# Edits to a nanobody directed against a bacterial DUF2442 domain-containing protein

Target, a bacterial DUF2442 domain-containing protein: MKYPRINYIEILENYKIFVIFNNGQIKIYSVSNLLNEKPFTAFRDKNLFLNAKKEQNGYGIIWNDEIDISEYEIWKNGKNIINLKNL

Starting binder, a nanobody numbered sequentially along its chain: DVQLVESGGGLVQPGGSLRLSCAASGRTSSVAIIGWFRQAPGKAREFVVAIVLTNGNSDAVSLEGRFTISRDNAKNTVYLQINSLRPEDTAVYYCASLTISYDDDLGRPPVKPYWGQGTLVTVSS

The predicted pose of the binder on its target:
Amino acid sequence: MKYPRINYIEILENYKIFVIFNNGQIKIYSVSNLLNEKPFTAFRDKNLFLNAKKEQNGYGIIWNDEIDISEYEIWKNGKNIINLKNL
Amino acid sequence: DVQLVESGGGLVQPGGSLRLSCAASGRTSSVAIIGWFRQAPGKAREFVVAIVLTNGNSDAVSLEGRFTISRDNAKNTVYLQINSLRPEDTAVYYCASLTISYDDDLGRPPVKPYWGQGTLVTVSS
Repeated sequence: MKYPRINYIEILENYKIFVIFNNGQIKIYSVSNLLNEKPFTAFRDKNLFLNAKKEQNGYGIIWNDEIDISEYEIWKNGKNIINLKNL
Repeated sequence: DVQLVESGGGLVQPGGSLRLSCAASGRTSSVAIIGWFRQAPGKAREFVVAIVLTNGNSDAVSLEGRFTISRDNAKNTVYLQINSLRPEDTAVYYCASLTISYDDDLGRPPVKPYWGQGTLVTVSS
């Protein structure tokens, strides 16, 4: 419930997603380990994966009506890179 | 191997506006970030605003509303526009370049910020 909202996303190479949270934390999240699990098997079509968008209020990343990833998942399991507020 | 030069600081009156410049260079990975930070006397350095630069595109990332960041694509220069200036905005303003390189799916990518020398903004009381 108290997790930061997503401010910015960018799709990277190798099934990675660059994410900046509204508290300044940058994380990289990989979907590589999800590619064998429904509904994420659809990401084998890279055009679908590239068409990600941030949910309007920052509560997740949306690809279509069937596929999304919550800000909670990305916050908990994303790899910490740097927090802009701690520089 | 990145040099950053800030300019545009000076003395301004409350309610005024100021435009700071940061000459920035080179990216070797998929994501580069140019950020503005500031440090008031006796306080910790704090983040102001950033712009994310990707292959031929740029997207601003603002965590607060009074600060606007933009880029001149032709000059490799990033601008910070500060509106409605207040005495508490008095600080040395720095730009920084962060390049996030990731060549290894299992490793932590190196992040090394490069800092400019800073430009002083003074807002009279």

All structures and binding outcomes were computed rather than measured, with each effect inferred from a predicted model of the complex.

Trial 1. After I33M, Y102P and P109S, the binder was predicted to hold the target more loosely than its parent, the best design so far. In CDR1, M33 packed on target I20 and L84, whereas I33 had rested on F18. In CDR3, Y102 had lain against target L12 and K16, but proline only grazed E13. Binder position 109 had no steady contact either way. Binder V31 also left target F18, and losses around this patch may have outweighed new packing elsewhere. The starting design remained the parent.

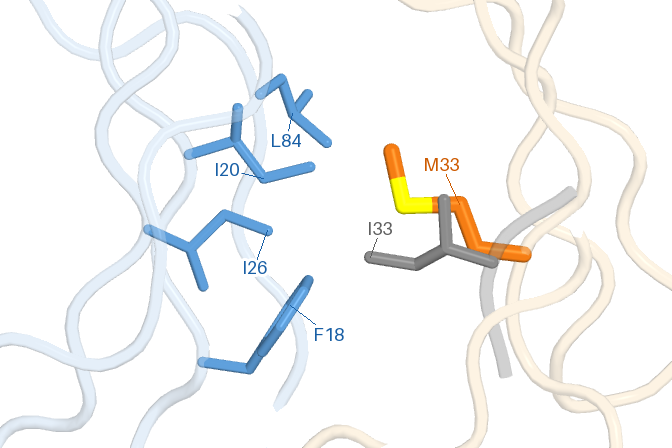
I33M with target F18, I20, I26 and L84, showing the old side chain in gray, the new one in orange and target residues in blue. Only one of the repeated predictions is pictured each time, with dashes for its possible hydrogen bonds; the text goes by what most predictions agree on, which may be fewer bonds.

Trial 2. The computed verdict on D59H, L106M and R108E was unchanged binding. In CDR2, H59 kept the packing on target Y8, removed a negative charge near target E10 and hydrogen-bonded to target N7. Neither CDR3 position engaged the target before or after. Losses elsewhere, including the hydrogen bond from binder R45 to the backbone of target L87, may have offset the gains. The parent was retained.

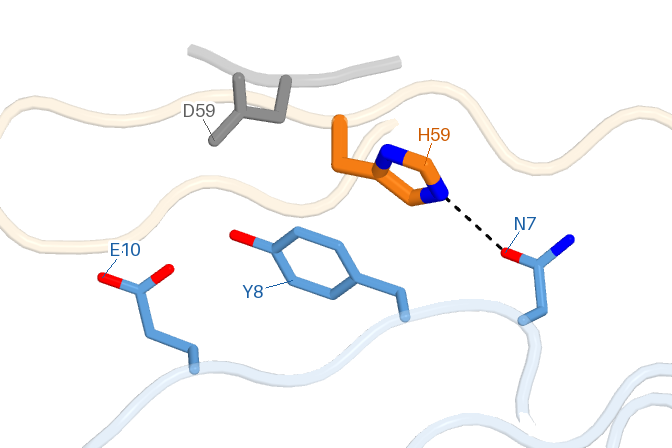
D59H with target N7, Y8 and E10.

Trial 3. The variant with L98I, D105S and L106F was expected to bind about as tightly as the parent. In CDR3, isoleucine packed on target L87 as L98 had, consistent with an exchange between aliphatic side chains of equal size. Binder positions 105 and 106 had no stable partner on the target in either form. The edits were set aside.

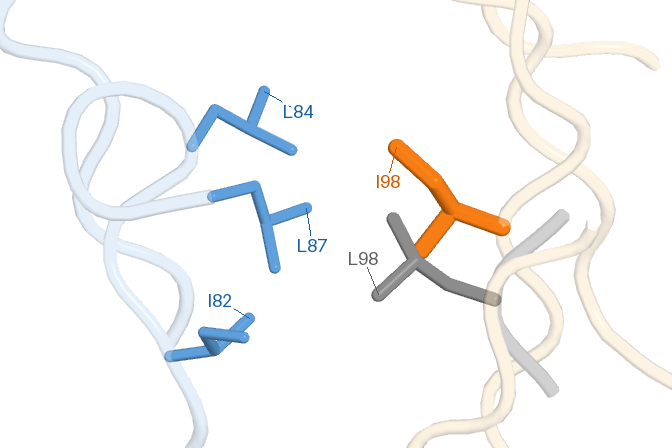
L98I with target I82, L84 and L87.

Trial 4. In comparison to the parent, the binder carrying A32N, T54I and N57K showed a gain in predicted affinity. In CDR2, T54 had packed only on target E10, while isoleucine also reached the hydrophobic L12 and F18. Binder K57 formed a salt bridge with target E10, where asparagine had made no steady contact. Binder position 32 stayed out of contact, so the CDR2 edits seemed the likelier contributors, although neither was isolated. All three were carried forward.

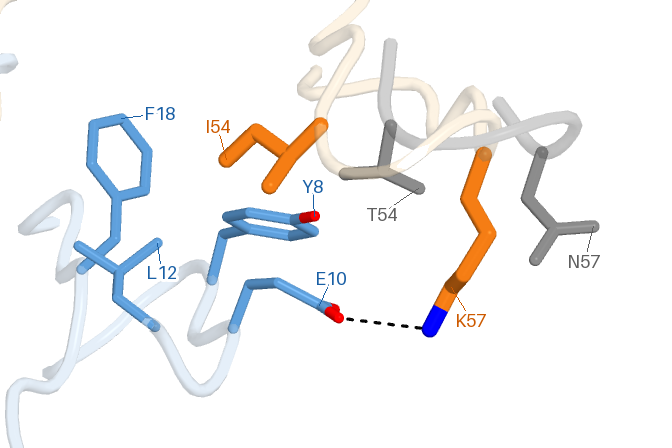
T54I and N57K with target Y8, E10, L12 and F18.

Trial 5. I100S, D104S and P113G were predicted to make the nanobody a far looser binder. In the parent's CDR3, I100 had packed on target F18 and I81, D104 had formed salt bridges with K16 and K79, and P113 had brushed L87. The variant could not be placed reliably on the target, leaving its contacts unknown. Lost hydrophobic bulk, lost charge or a more flexible loop could have contributed. The edits were discarded.

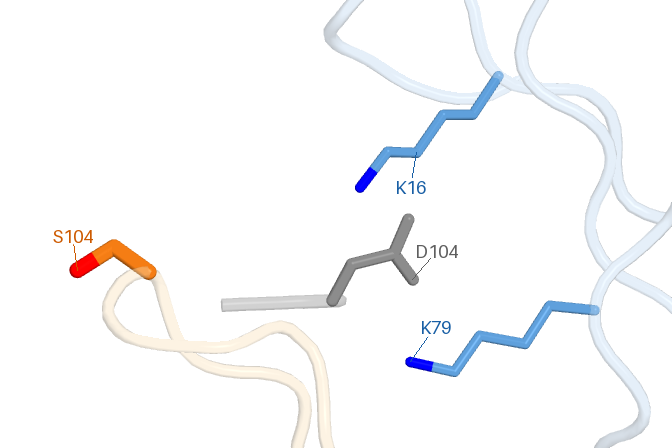
D104S with target K16 and K79, the variant superposed on the parent's pose.

Trial 6. After D59E, the modelled binder held the target about as tightly as the parent did. Glutamate still packed on target Y8, but no longer hydrogen-bonded to it or placed its charge close to target E10. A lost bond and a relieved repulsion may have roughly cancelled. The binder kept D59.

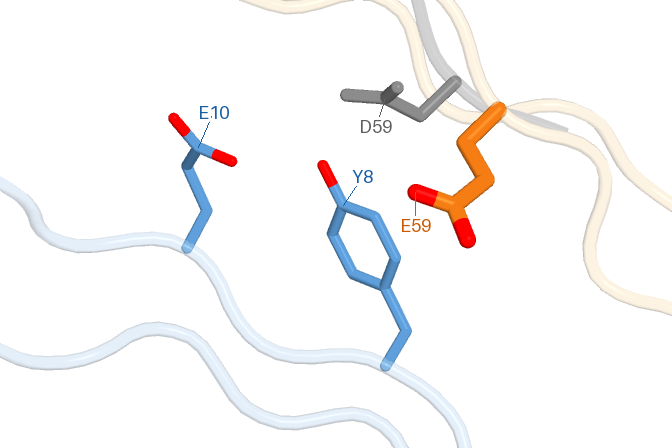
D59E with target Y8 and E10.

Trial 7. For D104W, the predicted verdict was unchanged binding. The aspartate's salt bridges with target K16 and K79 gave way to glancing contact between tryptophan and the same lysines. This single edit suggested that the bridges contributed little, as is common when water competes for charged groups. It was not adopted.

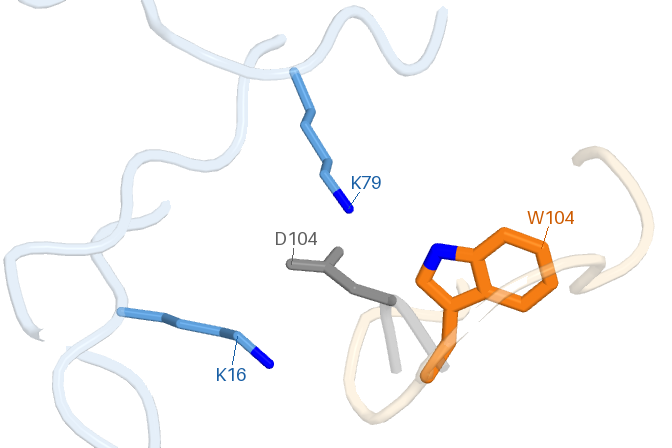
D104W with target K16 and K79.

Trial 8. The models suggested that the variant with N55S, K57R and D103W might well bind as tightly as the parent. Binder D103 had only skimmed target K16, whereas tryptophan packed on L12, F18 and I28 and made a backbone hydrogen bond to K16. However, binder R57 did not preserve the salt bridge to target E10, and S55 lost a faint contact with target I11. Gains and losses may have balanced, and the parent stood.

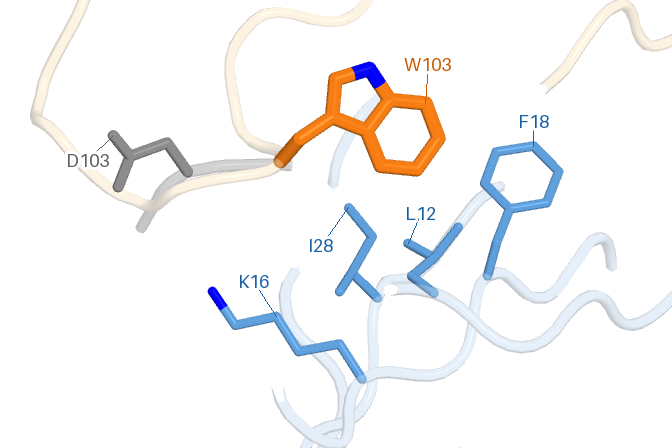
D103W with target L12, K16, F18 and I28.

Trial 9. Compared with the parent, the binder carrying V52I, D59S and I100Y showed no change in computed affinity. In CDR2, the larger I52 reached target I20 as well as Y8, while S59 stayed against Y8 without the hydrogen bond or the like charge near target E10. In CDR3, Y100 kept contact with target I81 but left F18. Binder E64 gained a salt bridge with target K85. None of the edits was kept.

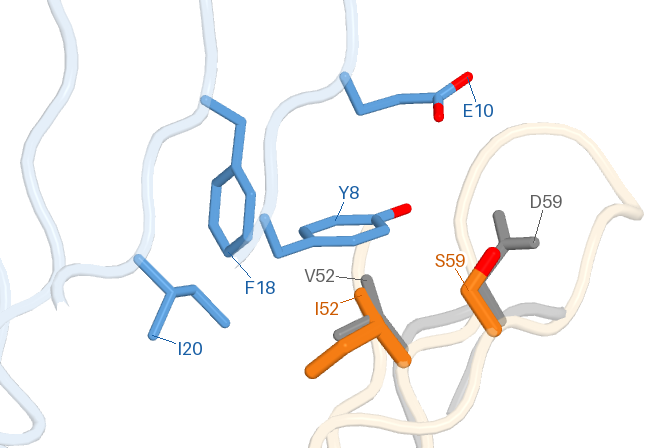
V52I and D59S with target Y8, E10, F18 and I20.

Trial 10. By prediction, I54R likely made the binder neither tighter nor looser. Arginine retained packing on target E10 and L12 and formed salt bridges with E10 and E13, but gave up F18. Binder K57 meanwhile lost its own bridge to target E10, so the new charge appeared partly to replace an existing interaction. Isoleucine was retained.

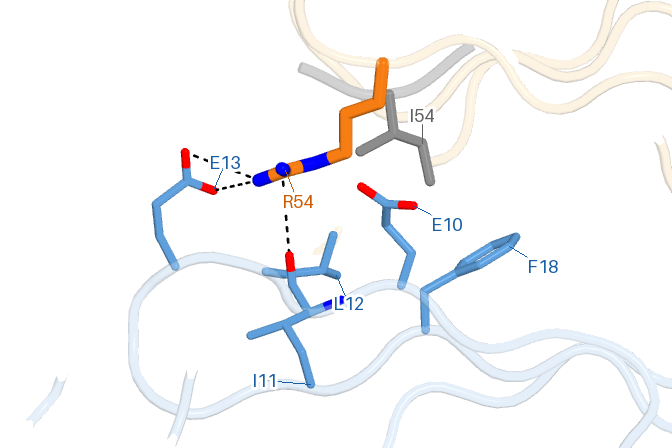
I54R with target E10, I11, L12, E13 and F18.

Trial 11. After S29G, the binder was predicted to hold the target more tightly than the parent did. Neither residue at this CDR1 position made steady contact, and binder Y102 lost a backbone hydrogen bond to target K16, so the contacts did not explain the gain. Glycine may have allowed a more favorable loop conformation. The variant became the parent.

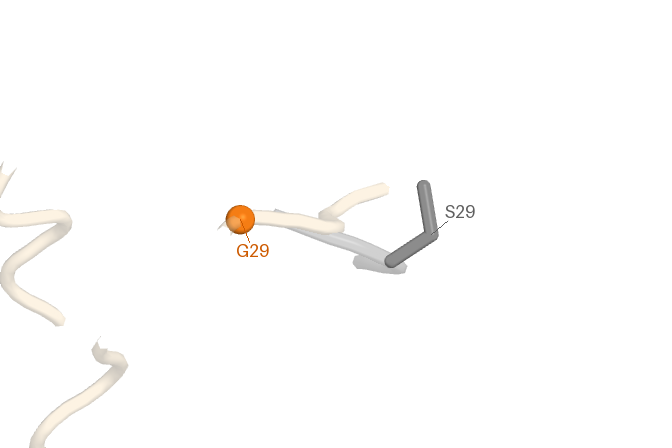
S29G, with the parent superposed on the variant's pose and no target residue near enough to draw.

Trial 12. The computed verdict on V52I, K57Y and P113W was greatly reduced binding. Binder I52 added packing on target I20, but Y57 lost the salt bridge to target E10 and found no substitute. Where proline had grazed target L87, binder W113 lay against I82, L84 and L87, and binder L98 lost its packing there. Because V52I and loss of the bridge had each been tolerated in other combinations, the bulky aromatics were plausible causes. The parent was retained.

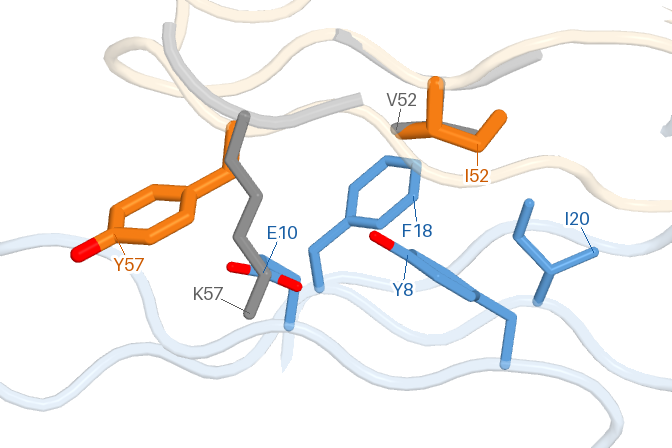
V52I and K57Y with target Y8, E10, F18 and I20.

Trial 13. The variant with I33D, Y102F and D104I was expected to bind far less tightly than the parent. It adopted a different pose in which no edited residue held a steady contact. Binder Y102 had packed on target L12, E13, K16 and I28 and hydrogen-bonded to the E13 backbone. Binder I33 had lightly touched target F18 and I26, as had binder D104 the target's K16 and K79. A charge beside hydrophobic residues, or removal of the tyrosine hydroxyl, may have disfavored the original pose. The edits were dropped.

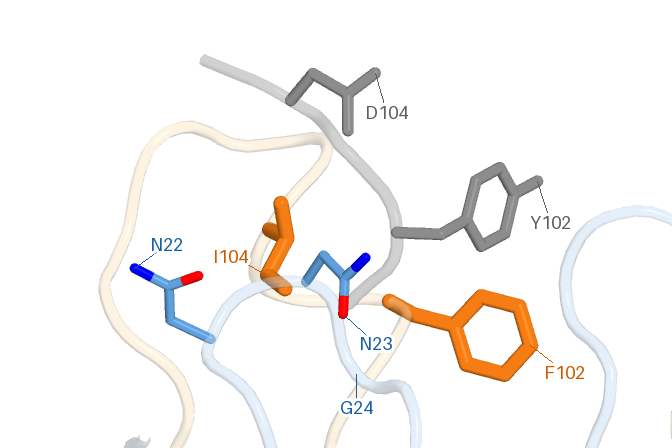
Y102F and D104I with target N22, N23 and G24, the parent superposed on the variant's pose.

Trial 14. Relative to the parent, the binder carrying K57E, I100L and D104E showed a large loss of predicted affinity. Binder E57 lost the salt bridge to target E10, and L100 kept target F18 and I81 but left I26. Binder E104 packed on and hydrogen-bonded to target N14 instead of brushing K16 and K79. Charge reversal near target E10 was a plausible cause, though not tested alone. The parent stood.

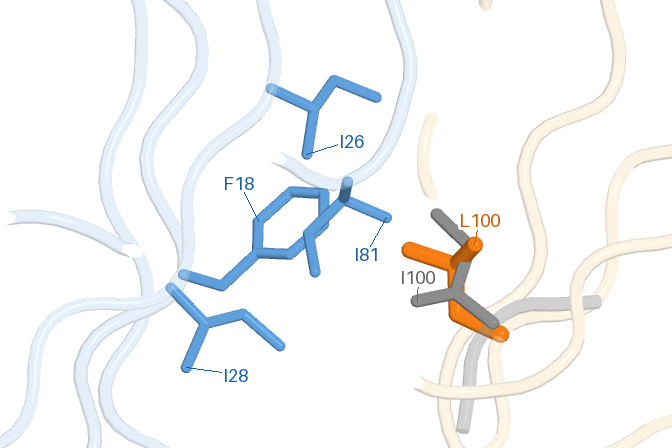
I100L with target F18, I26, I28 and I81.

Trial 15. In the models, L106P likely made the nanobody a tighter binder. This CDR3 position had no steady target contact before or after. Elsewhere, binder I33 gained packing on target F18, binder V111 met target I81, and binder Y102 recovered its backbone hydrogen bond to target K16. Proline restricts the backbone and may have held the loop in a better-fitting shape. The edit was carried forward.

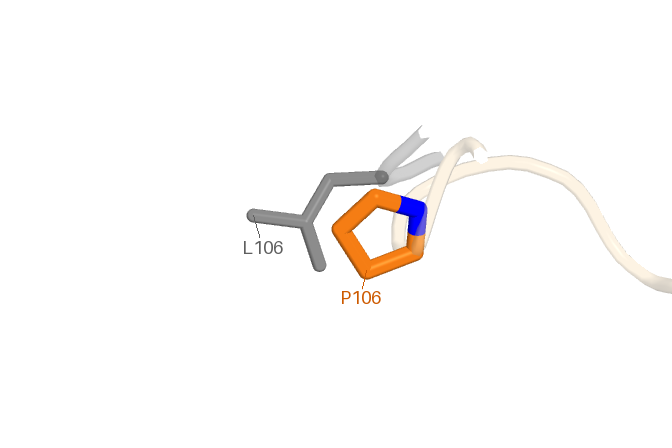
L106P, with no target residue near enough to draw.

Trial 16. After L98I, the binder was predicted to hold the target about as tightly as the parent did. Both isomers packed on target L87, suggesting that side-chain branching mattered little here. Binder D104 lost its salt bridge to target K16, again without evident cost. Leucine was retained.

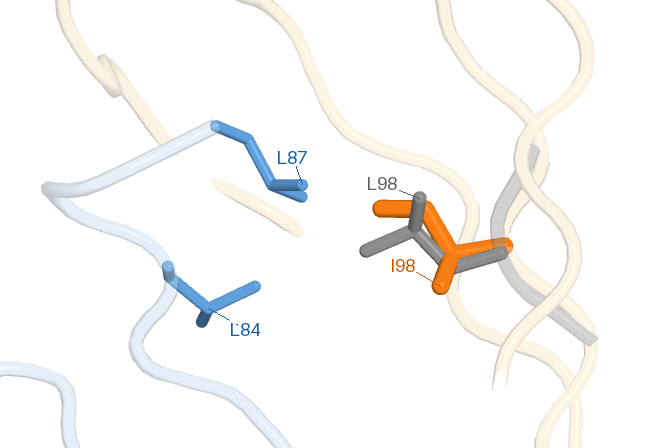
L98I with target L84 and L87.

Trial 17. The predicted verdict on L53I, G107D and P113I was improved binding. Binder I113 packed on target L87, where the parent's proline had no steady contact, while binder positions 53 and 107 remained unengaged. Binder L98 also gained packing on target I82, and binder I100 on target I26. A medium-sized aliphatic residue at binder position 113 may have suited this hydrophobic patch, although its effect was not isolated. All three edits entered the parent.

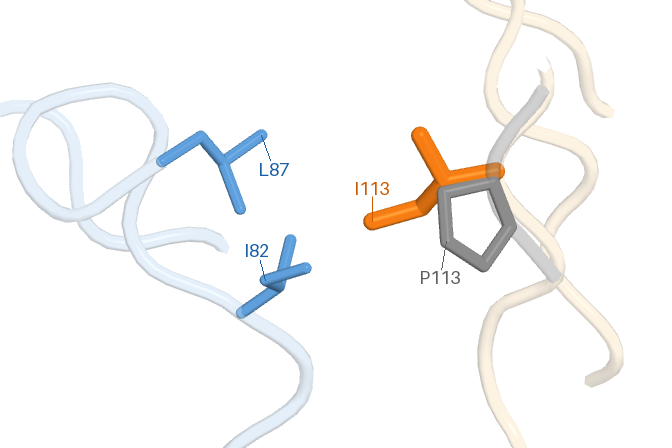
P113I with target I82 and L87.

Trial 18. Taken alone, D59I gave a variant expected to bind less tightly than the parent. Isoleucine kept the packing on target Y8 and removed the like charge near E10, but lost the hydrogen bond to Y8. Binder I100, Y102 and I113 also lost packing on target I26, K16 and L87, respectively. Since glutamate and serine had forgone that bond without a net penalty, the loss of polarity may have mattered more. The edit was discarded.

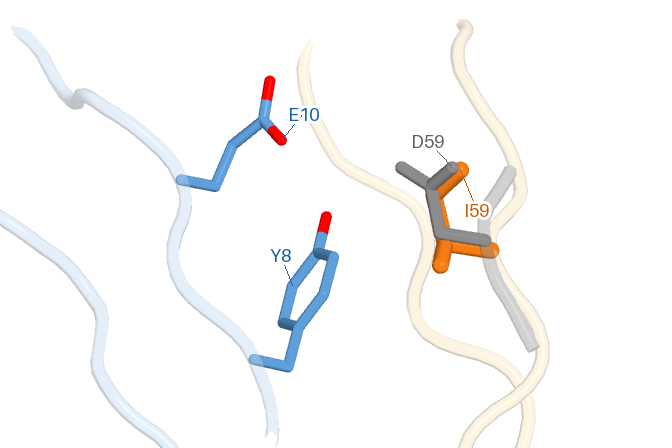
D59I with target Y8 and E10.

Trial 19. In comparison to the parent, the binder carrying V31I, L98I and P109V showed no change in modelled affinity. Binder I31 reached target L12 in addition to F18, I98 stayed on target I82, and V109 made new contact with target K79 and I81. However, binder I100 left target F18 and binder V111 left target I81, so packing seemed mainly to be redistributed. The parent was retained.

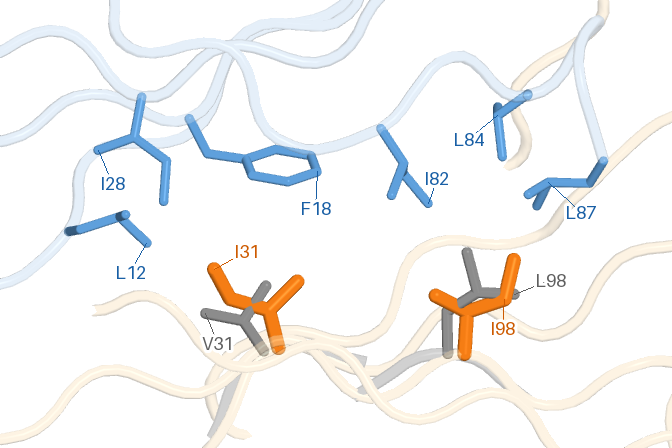
L98I and V31I with target L12, F18, I28, I82, L84 and L87.

The best design came from trial 17 and carried S29G, A32N, L53I, T54I, N57K, L106P, G107D and P113I. It was predicted to bind far better than the starting nanobody, with a confidently modelled interface.

Final binder: DVQLVESGGGLVQPGGSLRLSCAASGRTGSVNIIGWFRQAPGKAREFVVAIVIINGKSDAVSLEGRFTISRDNAKNTVYLQINSLRPEDTAVYYCASLTISYDDDPDRPPVKIYWGQGTLVTVSS

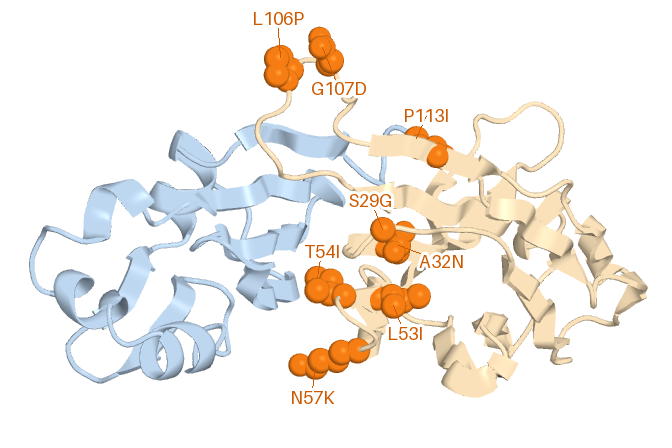
The final complex, with the target in pale blue, the binder in pale orange and side chains that differ from the start as orange spheres.

The predictions favored hydrophobic coverage of the target's strands. Binder V31, I33, V52, I54 and I100 converged on target F18, while binder L98, I100 and V111 covered target I81 and I82. Binder Y102 supplied a ring against target L12, K16 and I28 and a hydrogen bond to the E13 backbone. The target's terminal loop, from L84 to L87, was met by binder I113 and the framework aromatics F37, F47 and W115.

Around this core, the predictions favored a positive side chain near target E10, supplied by binder K57, and a polar one at binder position 59 beside target Y8. They also favored glycine at binder position 29 and proline at 106, each of which helped without steady target contact. The salt bridges of binder D104 appeared dispensable, and extra contacts often brought no net gain. The clearest edit to avoid was D59I. Also disfavored, though only in combination with other edits, were methionine or aspartate at binder position 33, tyrosine or glutamate at 57, serine or leucine at 100, proline or phenylalanine at 102, and glycine or tryptophan at 113.